The binder covers a sheet of mostly hydrophobic side chains on the target, the exposed edge of that sheet, and part of a neighboring helix. The target is an HPr-rel-A system PqqD family peptide chaperone from Burkholderiales, and the binder is a 64-residue minibinder. Every structure and outcome here is computed; none is measured.

Target sequence: MRWRSAPDDEFLWAEWDREFVVFHRPSGQTHFVNAASAALLREILLEPMDALDASRALAAQSPDATDPDADFARYVFGLLVRFEELGLVVRVSP

Starting binder: MNIIEVIALLIGGLKEIFEKRENMSEEELRKELEKVGLEEDSIDKLIKALEEGSSDIVTLRFKQ

Predicted complex (target, then binder):
Amino acid sequence: MRWRSAPDDEFLWAEWDREFVVFHRPSGQTHFVNAASAALLREILLEPMDALDASRALAAQSPDATDPDADFARYVFGLLVRFEELGLVVRVSP
Amino acid sequence: MNIIEVIALLIGGLKEIFEKRENMSEEELRKELEKVGLEEDSIDKLIKALEEGSSDIVTLRFKQ
């Protein structure tokens, strides 16, 4: 199961000190998100990824650059499901 | 004023609050968030996300 971010032109971003707010034009909703969620939406999911690959890409951005464990991958999976429910990512068919 | 301009004003207000929040009690932070127009449920979720430091997505609802 793989996801990618909705088209970039659907988002209006604002950020300050690693905190982010995004307005999603099609839904009309505004969301406060952390840096991890912003990185997933703005950078990592520009190409389709499953939760494990997305979790690895996210972990690779940390100075600690350690391999993510299963709990982290599950956390990222939960984020992707929530993003999809909000329309921020779309599921990609094989 | 179009929807994008309204959103920009709301985001600007949030930005100012967040930049100063280290100097605010939780009660003061709630009052400032109420002044921006956030609904109480959104304020509760936002404060919880800020306290935990690992915020999930918080959908912000504004009073009409």

The binder's first helix lies across target W16, V21 and F23, while L46 and L50 in its third helix meet target F32. Binder residues 55 to 60 follow the sheet's edge, with V58 and L60 making backbone hydrogen bonds to it. Each design is made from, and compared with, the best so far, called the reference. Replacements always refer to the binder.

## Design 1: F18R+T59N

F18R+T59N is computed to be unfavorable. F18 rests against target W16 and F32, whereas arginine finds no steady partner, and nearby binder residues I11 and K15 lose contacts too. N59 keeps the hydrogen bond to target H31 and adds another to target T30, so lost hydrophobic packing is the likelier cause.

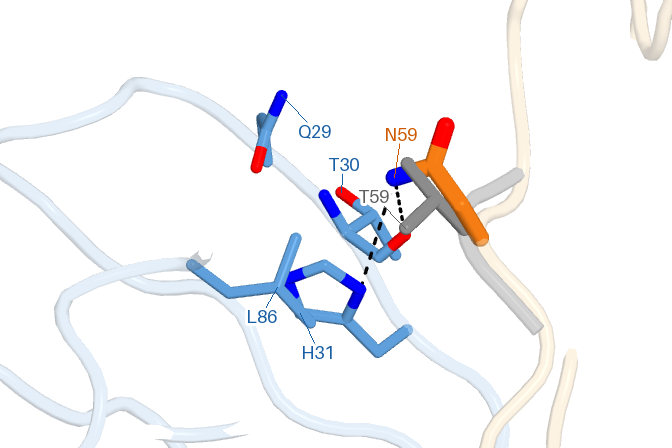
T59N near target T30 and H31, with the old side chain gray, the new one orange and target residues blue. The close-ups each come from a single predicted structure, whose polar contacts are dashed; some don't hold up in repeat predictions, and the text doesn't count them.

## Design 2: I11F

I11F is favored by the calculation and becomes the reference. This first-helix position trades contact with target V21 for target A14, and binder V6 and L10 join the interface. Alanine's small side chain plausibly leaves room on the sheet for an aromatic ring.

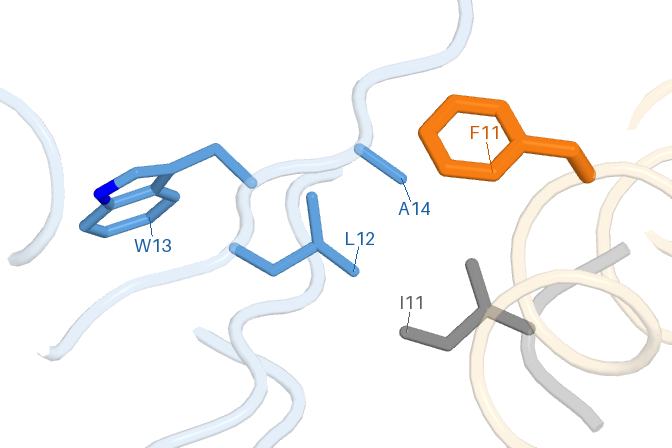
I11F by target L12, W13 and A14, with the old binder overlaid on the new pose.

## Design 3: A8Q+D56P

A8Q+D56P is predicted to be beneficial, and both replacements carry forward. Q8 only grazes target L12. In the loop before the binder's strand, P56 gives up aspartate's contacts with target Y75 but retains those with target N34, S37 and L79. Proline may stiffen the loop in a useful shape, though its contribution is not isolated.

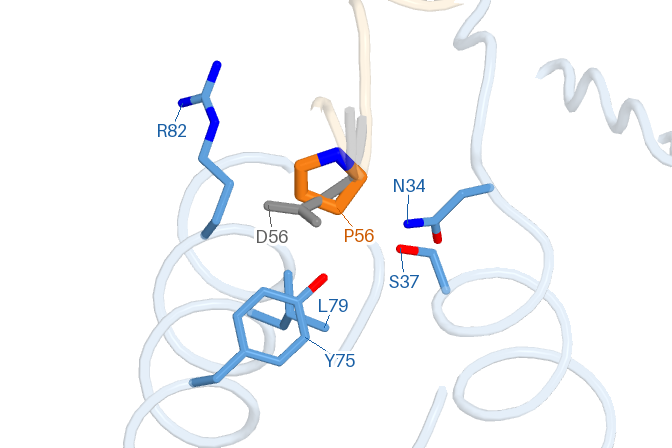
D56P among target N34, S37, Y75 and L79.

## Design 4: I7Q

I7Q is predicted to be neutral, so the reference stands. Isoleucine sits against target L12 and F23; polar glutamine merely brushes the former. Binder V6 and L10 pick up contacts with the same patch, which may compensate.

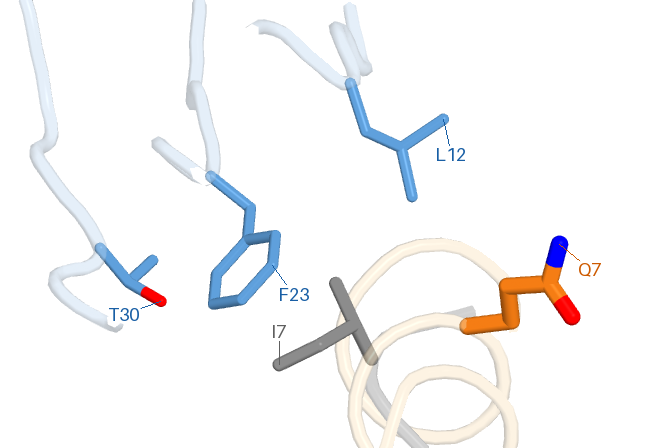
I7Q beside target L12, F23 and T30.

## Design 5: P56L+L60T

The calculation disfavors P56L+L60T. L56 touches target Y75 and L79 but loses the backbone hydrogen bonds to target N34 and S37, while T60 stays paired with target T30. The missing loop bonds could explain the result, as could the lost salt bridge from binder R21 to target E19.

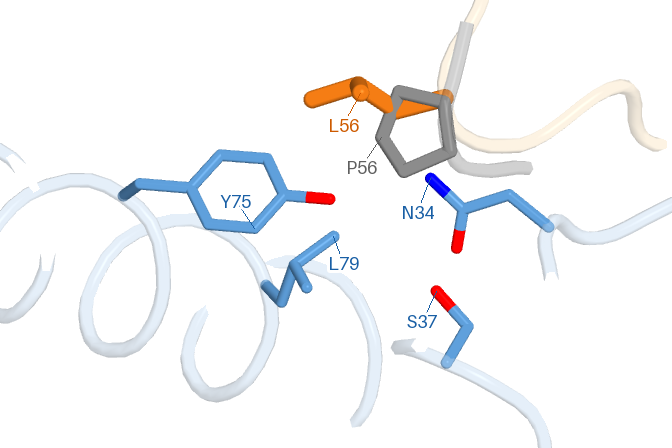
P56L with target N34, S37, Y75 and L79.

## Design 6: I3V+L46M

I3V+L46M is computed to be neutral and is not kept. V3 still meets target F23, and M46 still meets target F32. Both sites appear to tolerate these swaps of one hydrophobic side chain for another.

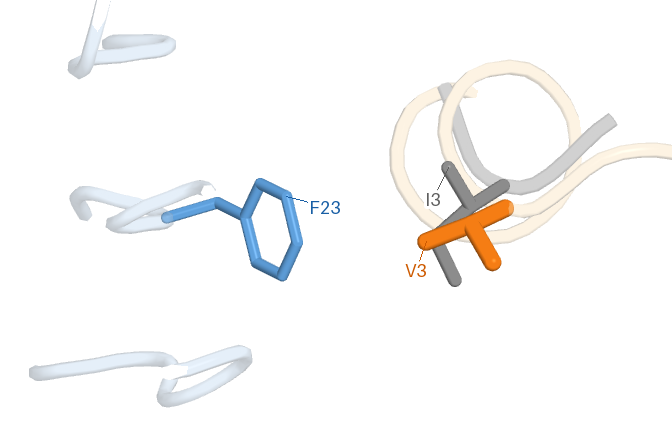
I3V next to target F23.

## Design 7: F11Y+T59S

F11Y+T59S is predicted to be strongly deleterious. Tyrosine hydrogen-bonds to the backbone of target V22 and F23 but leaves target L12. Serine keeps the hydrogen bond to target H31 without threonine's packing against it. Burying a hydroxyl may cost more than the new bonds repay, or the missing methyl group may matter.

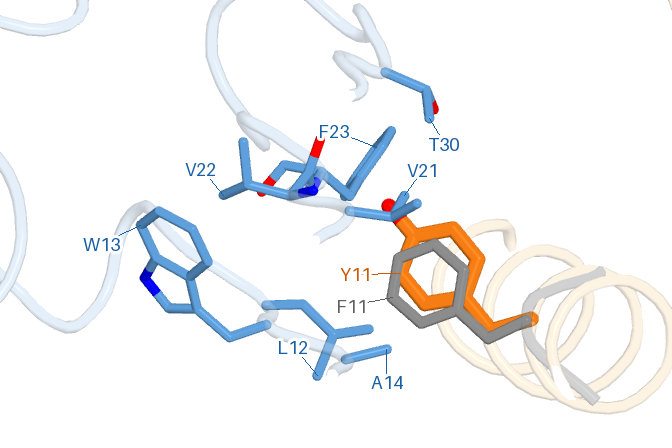
F11Y among target L12, A14, V22 and F23.

## Design 8: P56Q+T59H

P56Q+T59H is disfavored by the calculation. Q56 loses the backbone bonds to target N34 and S37 and the contact with target L79. H59 abandons target H31 for target Q29. Both changes remove hydrogen bonds along the binder's loop and strand, so either could be responsible.

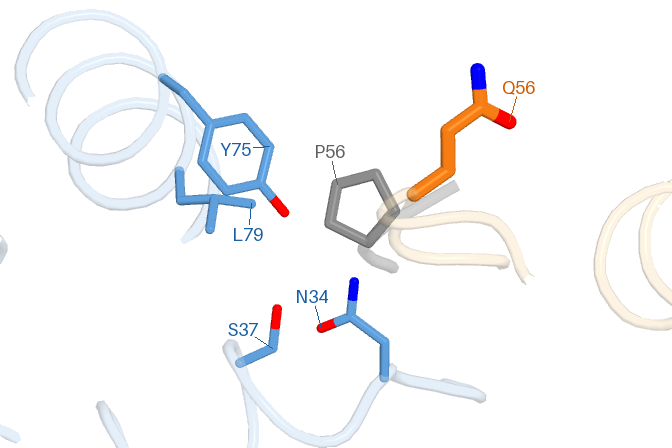
P56Q near target N34, S37 and L79.

## Design 9: F18L+E19K

F18L+E19K is computed to be favorable, giving a new reference. L18 stays against target W16 while releasing target E19 and F32. At binder position 19, glutamate has no steady partner, but lysine lies along target W16 and forms a salt bridge with target D17.

Placing a positive charge by this acidic loop is a plausible source of the gain, though the replacements are not separated. Binder F11 also extends its reach to target F23 and T30.

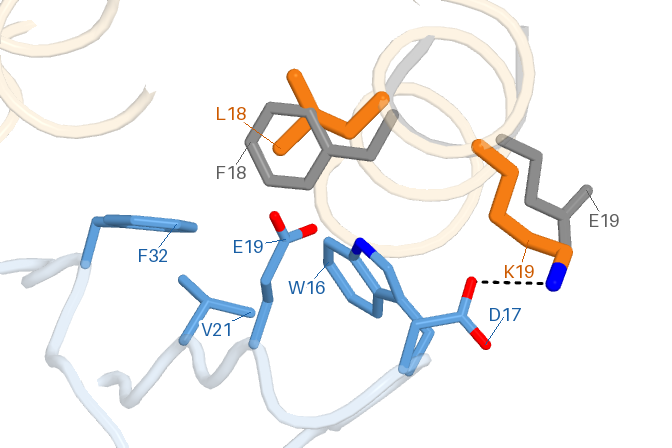
F18L+E19K with target W16, D17, E19 and F32.

## Design 10: F11T

On its own, F11T is predicted to be deleterious. The ring nestles among target L12, W13, A14, V21, V22, F23 and T30, whereas threonine holds no lasting contact. A small polar side chain seems unable to fill this largely hydrophobic pocket.

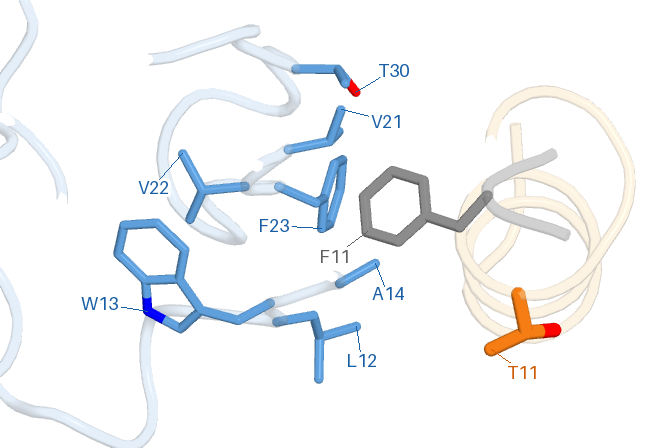
F11T amid target L12, A14, V21 and F23.

## Design 11: I4V+L46A

The calculation strongly disfavors I4V+L46A. Both side chains shrink, and their packing fades to a light touch: V4 with target L12 and R25, A46 with target F32. Binder K19 also loses target W16 and D17. Trimming both helices at once may unsettle their seating on the sheet.

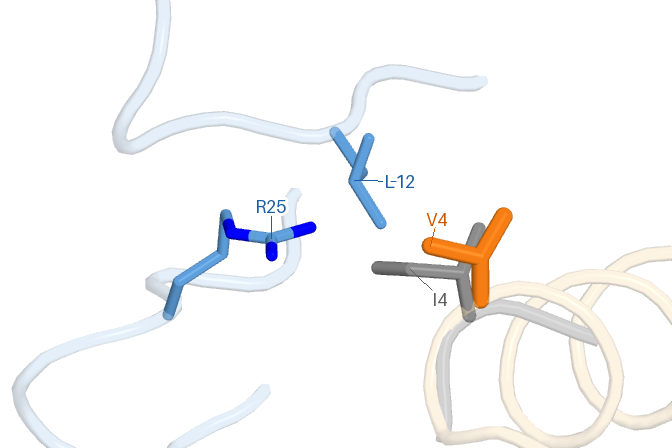
I4V beside target L12 and R25.

## Design 12: L50I

L50I is neutral in the calculation, and leucine stays. Either isomer contacts target F32, suggesting that this third-helix position tolerates a change in branching.

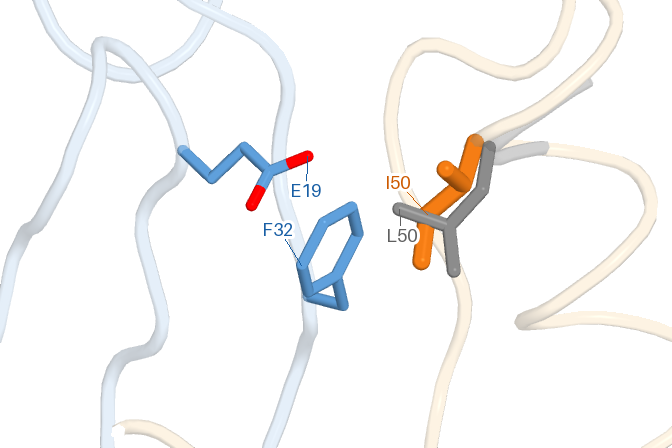
L50I near target E19 and F32.

## Design 13: I7Q+S55A

I7Q+S55A is computed to be unfavorable. Q7 keeps target L12 but loses target F23, and binder F11 slips away from target L12 and V21. Position 55 only skims target N34 either way. Since I7Q alone is neutral in design 4, the difference could come from S55A or from the changed reference.

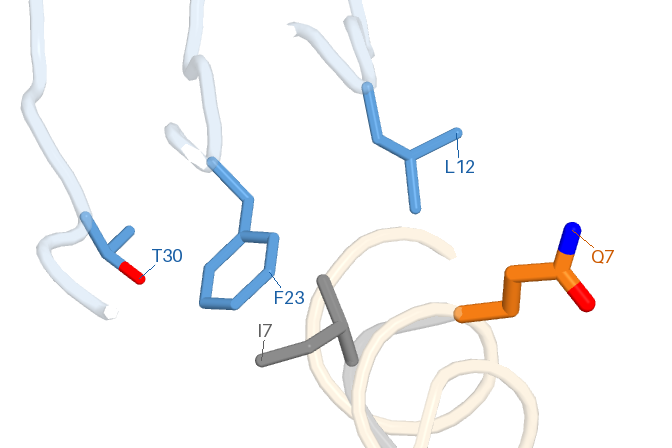
I7Q with target L12, F23 and T30.

## Design 14: K15L+F62N

K15L+F62N is predicted to be markedly deleterious. L15 keeps lysine's contact with target W16 and adds target A14 and V21. Near the binder's end, N62 loses phenylalanine's contact with target T30, which binder F11 also leaves. Uncovering that residue may outweigh leucine's extra packing, although neither replacement is tested alone.

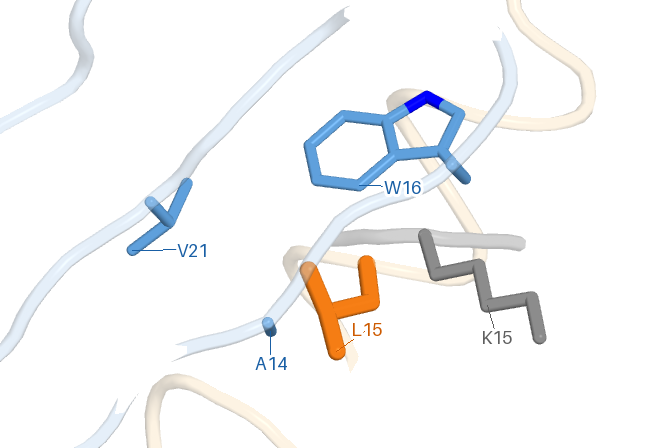
K15L by target A14, W16 and V21.

## Design 15: V58A+L60Y

V58A+L60Y is strongly disfavored by the calculation. In the reference, V58 and L60 pair their backbones with target F32 and T30. The new binder cannot be placed reliably, so it offers no contacts to interpret. Alanine's weaker preference for strands and tyrosine's bulk are both possible causes.

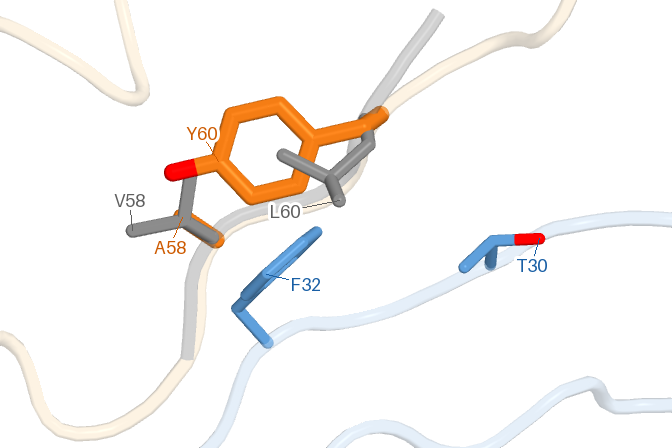
V58A+L60Y with target T30 and F32.

## Design 16: F11P+P56V

F11P+P56V is computed to be highly unfavorable. P11 reaches only part of the ring's pocket, losing target W13, V22 and T30, and V56 drops the backbone bond to target S37. Proline lacks the amide hydrogen that a helix uses, so it may also distort the first helix, where I4, I7 and L14 lose contacts.

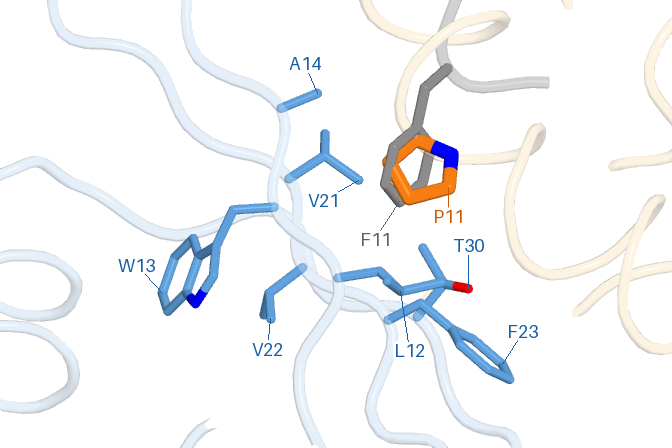
F11P among target L12, A14, V21 and F23.

## Design 17: K15V+P56A

K15V+P56A is predicted to be neutral, leaving the reference unchanged. V15 retains target W16 and adds target A14. A56 loses target L79 but preserves the backbone bonds to target N34 and S37, which suggests that these bonds matter more than side-chain packing here.

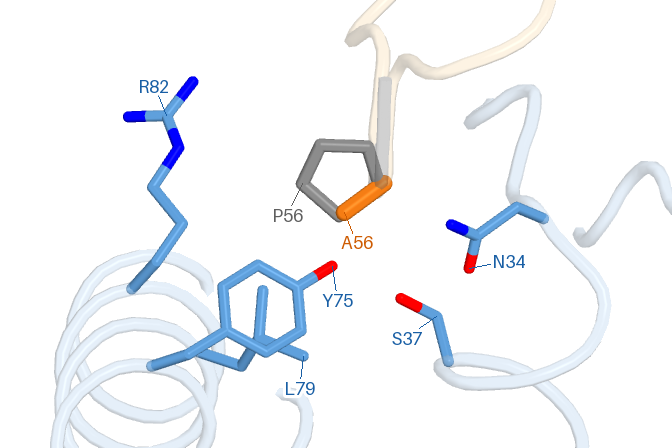
P56A near target N34, S37 and L79.

## What the target wants

The best binder is design 9, which carries A8Q+I11F+F18L+E19K+D56P and is computed to be far more favorable than the start.

Final sequence: MNIIEVIQLLFGGLKEILKKRENMSEEELRKELEKVGLEEDSIDKLIKALEEGSSPIVTLRFKQ

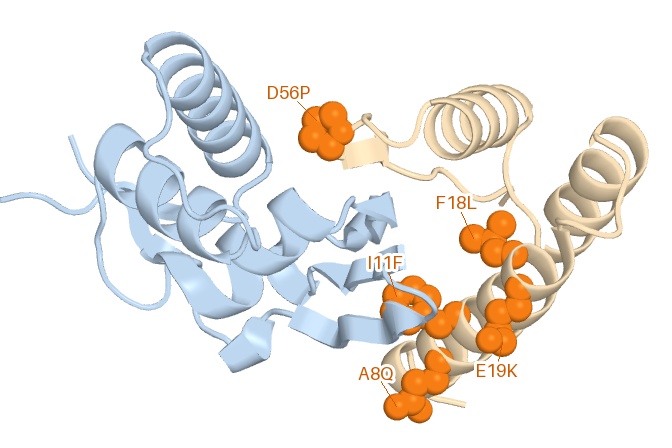
The final complex, with the target pale blue, the binder pale orange and side chains that differ from the start as orange spheres.

The predictions favor a hydrophobic first helix across the target's sheet. The clearest preference is phenylalanine at binder position 11, which beats isoleucine and threonine in single replacements. Binder I4 and I7 cover target L12, while L14, K15, L18 and K19 gather around target W16. Positive side chains at binder positions 19 and 21 complement target D17 and E19, and sizable hydrophobic ones at 46 and 50 cover target F32.

Along the sheet's edge, the favored binder keeps V58 and L60 paired with the target's backbone, I57 tucked against target V33, F83 and L86, T59 bonded to target H31, and F62 over target T30. Proline or alanine at 56 preserves the loop's hydrogen bonds.

The calculations argue against tyrosine or proline at 11, arginine at 18, trimming 4 and 46 together, leucine, glutamine or valine at 56, and the replacements tried at 58, 59, 60 and 62. These warnings all come from paired replacements, so each one's individual cost remains uncertain.